Substitutions in a minibinder directed at a YigZ family protein

The binder covered an exposed β-strand of a YigZ family protein from Bacillota, along with nearby loops and parts of the flanking helices. This surface offered backbone groups for strand pairing and a mixture of hydrophobic, polar and charged side chains. Every structure and every effect on binding described here was predicted by computation, and none was measured.

The target sequence, possibly a single domain of the protein, was: MREKYQTVMIQAKAETEEKKSRFIAICQPLASESEAIGFVCRVRQDYPDASHHVYAWILGGDLNLQRFSDDGEPQGTAGLPVLDVLRKRGIDQAGIVVVRYFGGTLLGTGGLARAYARAAALALEGARPVQMQLCQTFSLTVGYAVQERLRRRLEIAGCQLTGCRYGQTVDLQVAVPLARAGELNQICADVTGGTVDPKPAGLIYRPLPPPDPPPA

The starting binder, 90 residues long, was: YDDDDEEGEEVIDVEMTDPNMTLRDFVKKLADELKEKIKKGEVYSYNVTDPEGRTYRENYRLRFIGDDLYVVAKVRDEKGDVAIRSFPVN

Structure prediction before any mutation:
Amino acid sequence: MREKYQTVMIQAKAETEEKKSRFIAICQPLASESEAIGFVCRVRQDYPDASHHVYAWILGGDLNLQRFSDDGEPQGTAGLPVLDVLRKRGIDQAGIVVVRYFGGTLLGTGGLARAYARAAALALEGARPVQMQLCQTFSLTVGYAVQERLRRRLEIAGCQLTGCRYGQTVDLQVAVPLARAGELNQICADVTGGTVDPKPAGLIYRPLPPPDPPPA
Amino acid sequence: YDDDDEEGEEVIDVEMTDPNMTLRDFVKKLADELKEKIKKGEVYSYNVTDPEGRTYRENYRLRFIGDDLYVVAKVRDEKGDVAIRSFPVN
């Protein structure tokens, strides 16, 4: 599994016009090929009367898959320009669909490529490019008396609290960059005197920098 | 990955007859078989017909991605949609 990769945080839409043609680009993060297929299908359903639904996506990691479609535009004039927007920005696990309403004025092959790329690039930036970090998750069971102090120490150390459940004890879920996973054990030992034993739960990607403001 | 690998090379027709094999598995099998024979910059092209009679044009090239050597497979379907996959050379 790779330590880091760049993706987008949210779905975003941008609209441009070139020689009376409307271009509507939608960019979103994608976790899988079936999600990518669903994304293209939803956009086709949302814009059923459009002249073209051009798309591209990159699903790196285990799939090592890139895909594009010109969707009836001349070969190489639409899908590949959109794919190149993702490639040049270094974006992975994401896709872009660009919908075109033909406006009656021809753009030529170079003009088409630039129009698709421009719309795609605007949607990509609106989707907020972000770097993802591979993290180890842990489950902690901690008493009420010490849970606030433990949370503060974890936050100061840059550990991310991803879940919390209150019962007879407090169950915390915490994400730590994989390279720093050993630091969690030390923090728990320091704060709780060894009464908390962190249980590793799995690996997940988390955005960098951490999104949470400090509680103080 | 600029696509200039359709220059006048010979294309080999193959049929994919195992109904339990996916196109992805077939492409990986070909890439593995080719990695000892592929020279830097060579392109291997196949017309593949699957058990349902659909045809795919597949092009295989060796590429460095960083310091590692990969077989890069480009597959174009009947609608002209393109998938690009890569497999490391062991």

In the starting model, the binder's fifth strand ran alongside the target, with V82, I84 and S86 making backbone hydrogen bonds to target F68, Q66 and N64, respectively. Binder R24 formed a salt bridge with target E33, and binder D77 with target R67. Binder D81 was hydrogen-bonded to target Y55 and S69. Each mutant was made from, and compared with, the baseline, meaning the best design up to that point.

The first mutant changed A to W at position 83, in the pairing strand, where the alanine only grazed target L65, Q66 and R67. It was predicted to bind far more weakly, and no reliable placement on the target emerged. Tryptophan probably needed more room than this site allowed, which would have held the strands apart.

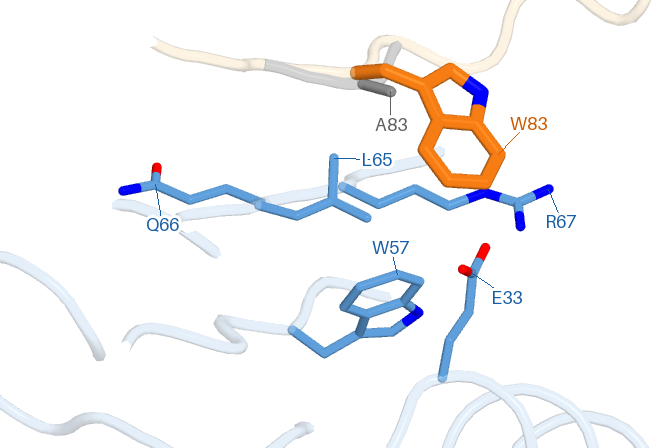
A to W at binder position 83 near target L65, Q66 and R67, with the old side chain in gray, the new one in orange and target residues in blue. These views use one predicted model apiece and draw its polar contacts as dashes; some don't hold up in repeat predictions, and the text doesn't count them.

The next mutant combined V to S at position 82 with I to L at position 84. The valine had lain against the ring of target F68, and both residues had paired with the target backbone. Predicted binding was reduced, and the binder's position became uncertain. Both substitutions removed a β-branched side chain, a type that favors extended strands, and serine also offered little hydrophobic surface. Their effects could not be separated.

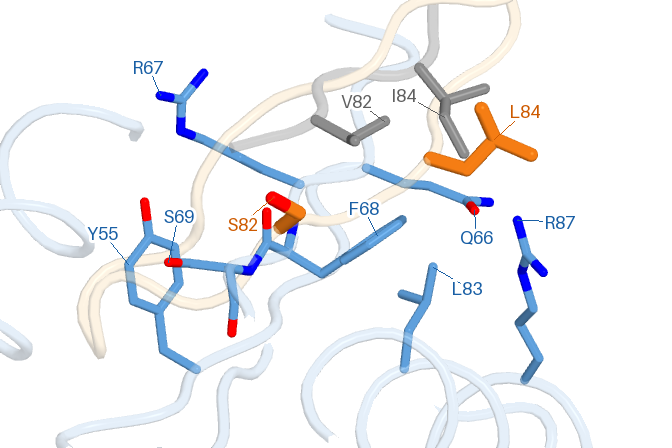
V to S at position 82 and I to L at position 84, superimposed on the baseline pose, near target Q66, F68 and L83.

Y to F at position 1 was then paired with V to K at position 82. The tyrosine, in the binder's N-terminal loop, had rested on target Q66 and R87, and the valine on F68. Predicted affinity decreased sharply, leaving no dependable model of the complex. A flexible, charged lysine may have been a poor partner for the aromatic ring, although this mutant did not isolate it.

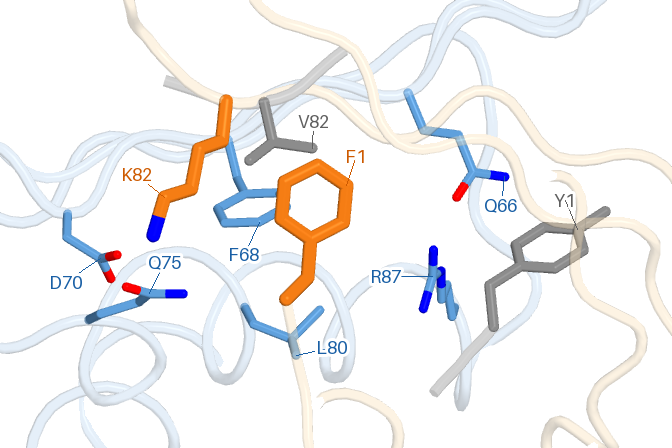
Y to F at position 1 and V to K at position 82, with target Q66, F68 and R87.

Another mutant carried Y to W at position 1 and I to Y at position 84, altering two residues that met target Q66, one by packing and one through its backbone. It was a poorer predicted binder, and its contacts could not be assigned with confidence. The two larger rings may have crowded the region around target Q66 and R87, but either could have been responsible.

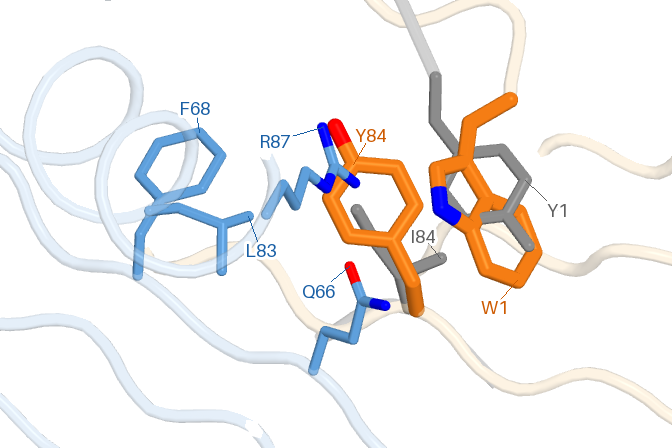
Y to W at position 1 and I to Y at position 84, with target Q66, F68, L83 and R87.

R to Y at position 76 was introduced together with V to W at position 82. The arginine, in the binder's fourth strand, had lain against Q75 in a target loop, close to the valine's partner F68. The pair was predicted to diminish binding greatly, and no well-defined complex was obtained. Added aromatic bulk at one or both sites was a plausible cause.

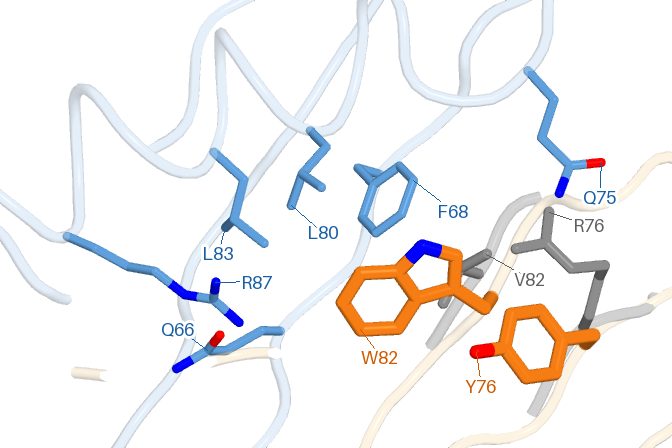
R to Y at position 76 and V to W at position 82, superimposed on the baseline pose, near target F68, Q75 and L80.

V to L at position 82 was made alone, lengthening the side chain that touched target F68 by one carbon. Predicted binding was greatly reduced, with no trustworthy arrangement of the two chains. Because leucine is also hydrophobic, this suggested that the site depended on valine's compact shape or its preference for strands.

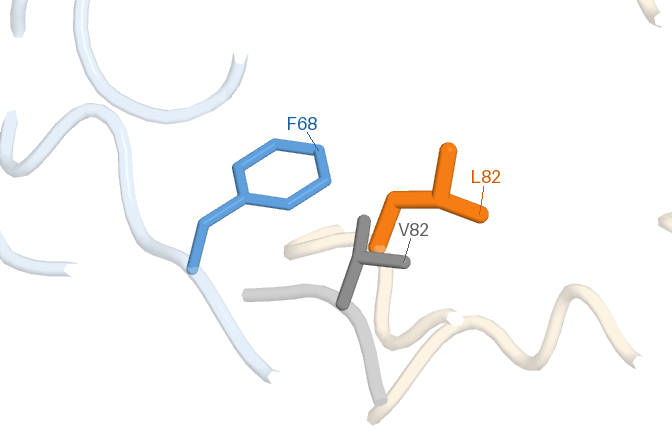
V to L at position 82, beside target F68.

The following mutant changed V to E at position 82, placing an acidic group where valine had met target F68. It was predicted to bind much more weakly and could not be placed reliably. Glutamate lacks β-branching, and its charge would probably have been costly to shield from water beside a phenyl ring.

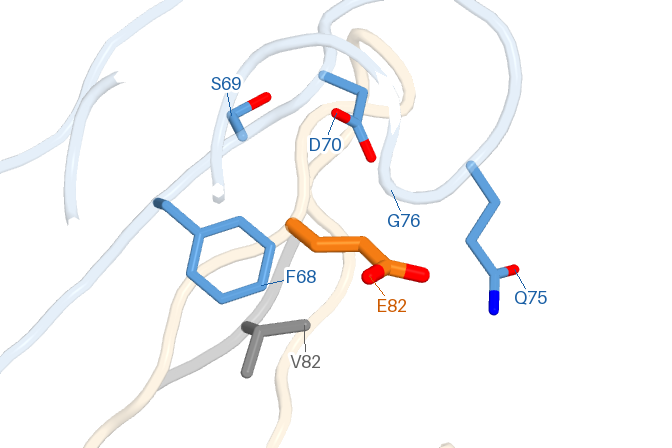
V to E at position 82, superimposed on the baseline pose, near target F68, S69 and D70.

V to S at position 82 was next combined with A to K at position 83, replacing the contact with target F68 and the light touch on L65 through R67. The mutant was a far poorer predicted binder, with an unresolved interface. Serine may have weakened the packing, and lysine may have been crowded or repelled by target R67, but neither was tested alone.

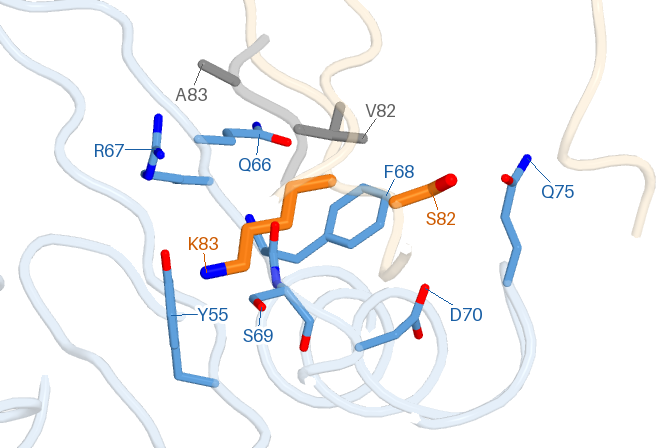
V to S at position 82 and A to K at position 83, superimposed on the baseline pose, near target Q66, R67 and F68.

Y to F at position 1 was then combined with E to D at position 9. The tyrosine had leaned on target Q66 and R87, whereas the glutamate, a loop residue, had no persistent target contact. Predicted binding was improved, and both substitutions entered the baseline. F1 only brushed Q66 and R87, and D9 gained no steady partner. The salt bridge from binder D77 to target R67 was lost, as was the hydrogen bond from binder D81 to target Y55. These contacts did not explain the gain, and neither substitution could be credited individually. The result did suggest that lysine at position 82 had caused the earlier loss seen with F1.

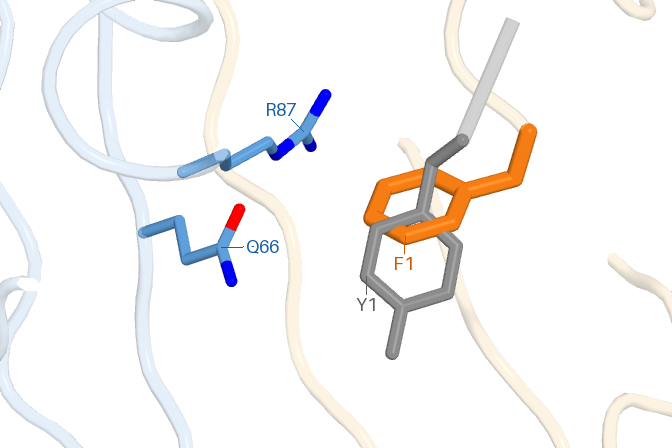
Y to F at position 1, with target Q66 and R87.

F to L at position 64 altered a residue in the binder's third strand that had no lasting contact with the target. Predicted affinity decreased steeply. The leucine likewise stayed clear of the target, while binder S86 gained a hydrogen bond to target N64. The interface did not account for the loss; the phenylalanine may have supported the binder's own fold.

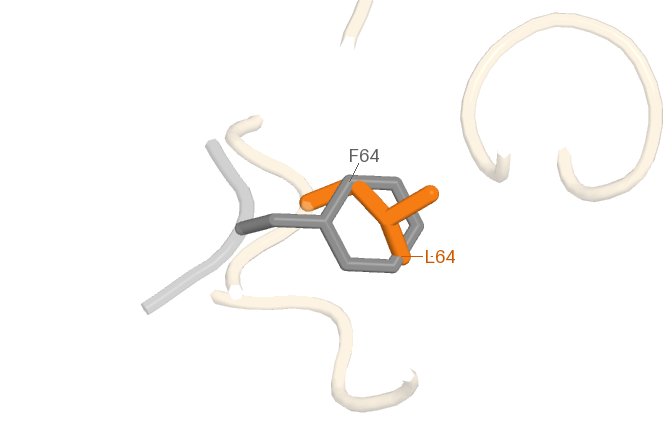
F to L at binder position 64, with no target residue close enough to be drawn.

R to E at position 76 reversed the charge of the side chain lying against target Q75. This mutant was predicted to bind more weakly. The glutamate scarcely reached Q75, and binder S86 lost its backbone hydrogen bond with target N64. Arginine's length and flat guanidinium group probably suited the target loop better and may have helped keep the strands aligned.

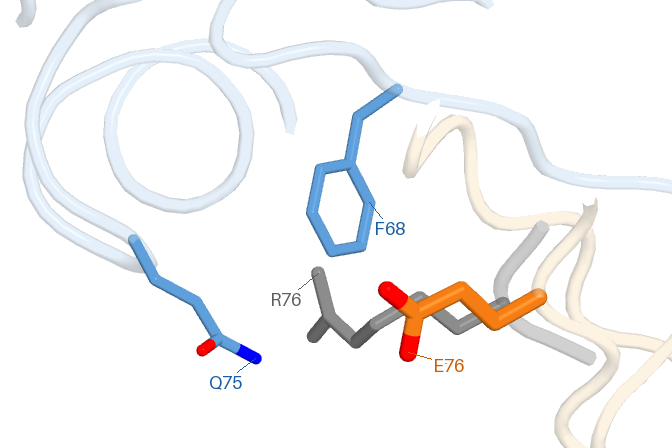
R to E at position 76, with target F68 and Q75.

V to W at position 82 was now made alone, again replacing the residue that met target F68. Predicted binding was strongly reduced, and no convincing bound arrangement was found. Tryptophan was thus disruptive without any substitution at position 76, consistent with a site fitted closely to valine.

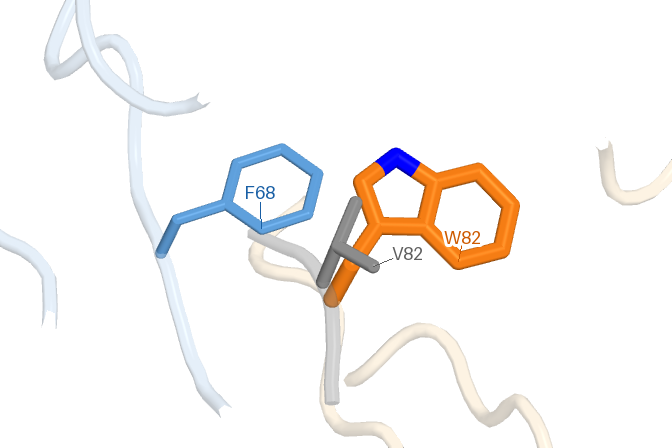
V to W at position 82, beside target F68.

I to K at position 84 changed the residue whose backbone paired with target Q66. The substitution was predicted to diminish binding severely, and the binder's placement was again uncertain. Lysine retained the same backbone groups, which pointed to the side chain. Like the leucine and tyrosine tried here, it lacked β-branching, and its charge may also have been unwelcome near target L83 and R87.

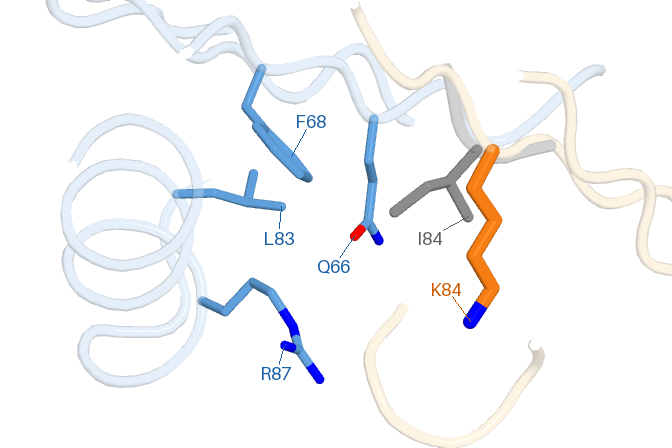
I to K at position 84, with target Q66, F68, L83 and R87.

E to A at position 58 removed a charge from the binder's third strand, at a site with no sustained target contact. Predicted affinity increased, and the alanine was carried forward. A58 made no steady contact either, but binder A83 now packed against target R67, and a salt bridge that binder D81 had formed with R67 in the baseline disappeared. The benefit was presumably indirect, perhaps a small adjustment in how the sheet met the target.

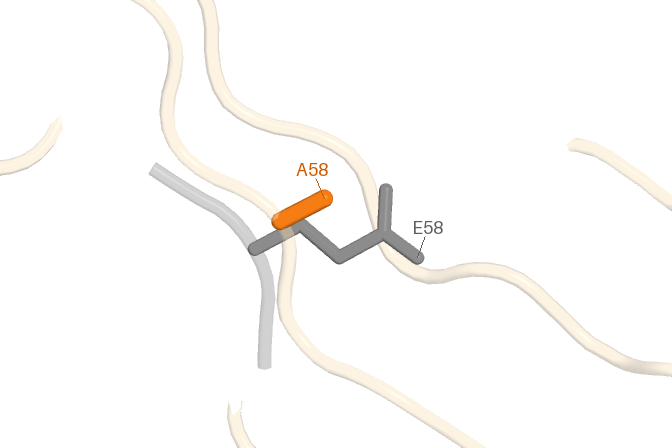
E to A at position 58, with no target residue close enough to be drawn.

E to K at position 15 reversed a charge in the binder's first strand, where the glutamate had not engaged the target. The mutant was predicted to bind more tightly and became the baseline. The lysine formed no lasting target contact, so the interface offered no explanation. It may have eased repulsion within the acidic binder.

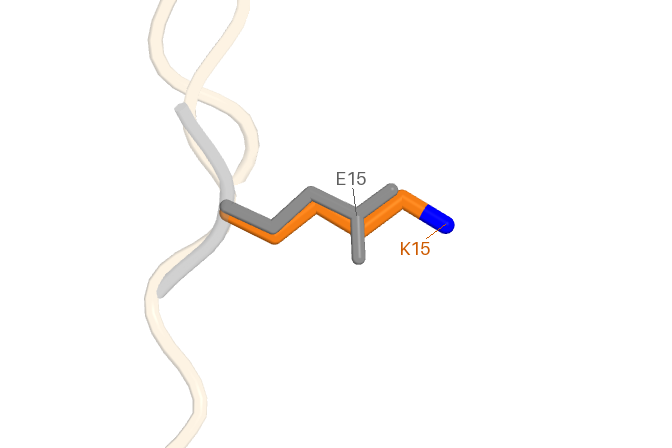
E to K at position 15, with no target residue close enough to be drawn.

This last mutant was the best design overall. It carried F1, D9, K15 and A58, had a confidently modelled interface, and was predicted to bind far more tightly than the starting binder.

Its sequence was: FDDDDEEGDEVIDVKMTDPNMTLRDFVKKLADELKEKIKKGEVYSYNVTDPEGRTYRANYRLRFIGDDLYVVAKVRDEKGDVAIRSFPVN

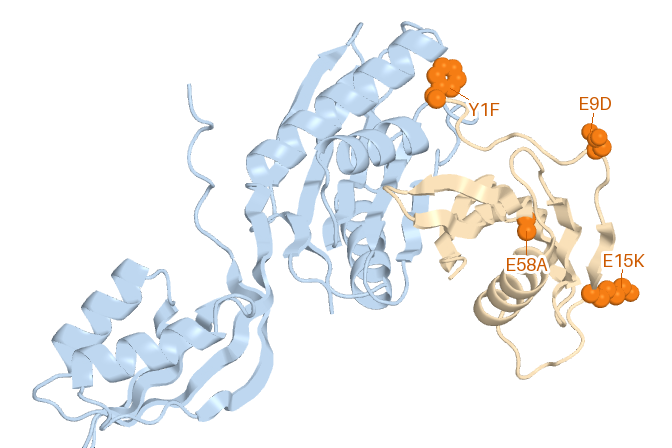
The final complex, with the target in pale blue, the binder in pale orange and side chains that differ from the start as orange spheres.

Overall, the predictions favored a binder strand paired with target N64 through F68. They favored valine at binder position 82 against F68, a small alanine at 83 against R67, isoleucine at 84 opposite Q66, and arginine over glutamate at 76 against Q75. In the final model, binder D81 was hydrogen-bonded to target S69 and binder S86 to target N64, while binder R85 lay on target L65 and bonded to the backbone of L63. At the margins, binder R24 met target E33 and L63, and binder D3 met target L80 and R87, with opposite charges forming a salt bridge in each case. None of these five binder residues was varied. The predictions disfavored bulky or charged side chains at positions 82 to 84, even leucine at 82, and leucine in place of binder F64. The predicted gains came from substitutions at or beyond the edge of the interface that left the pairing strand's sequence intact.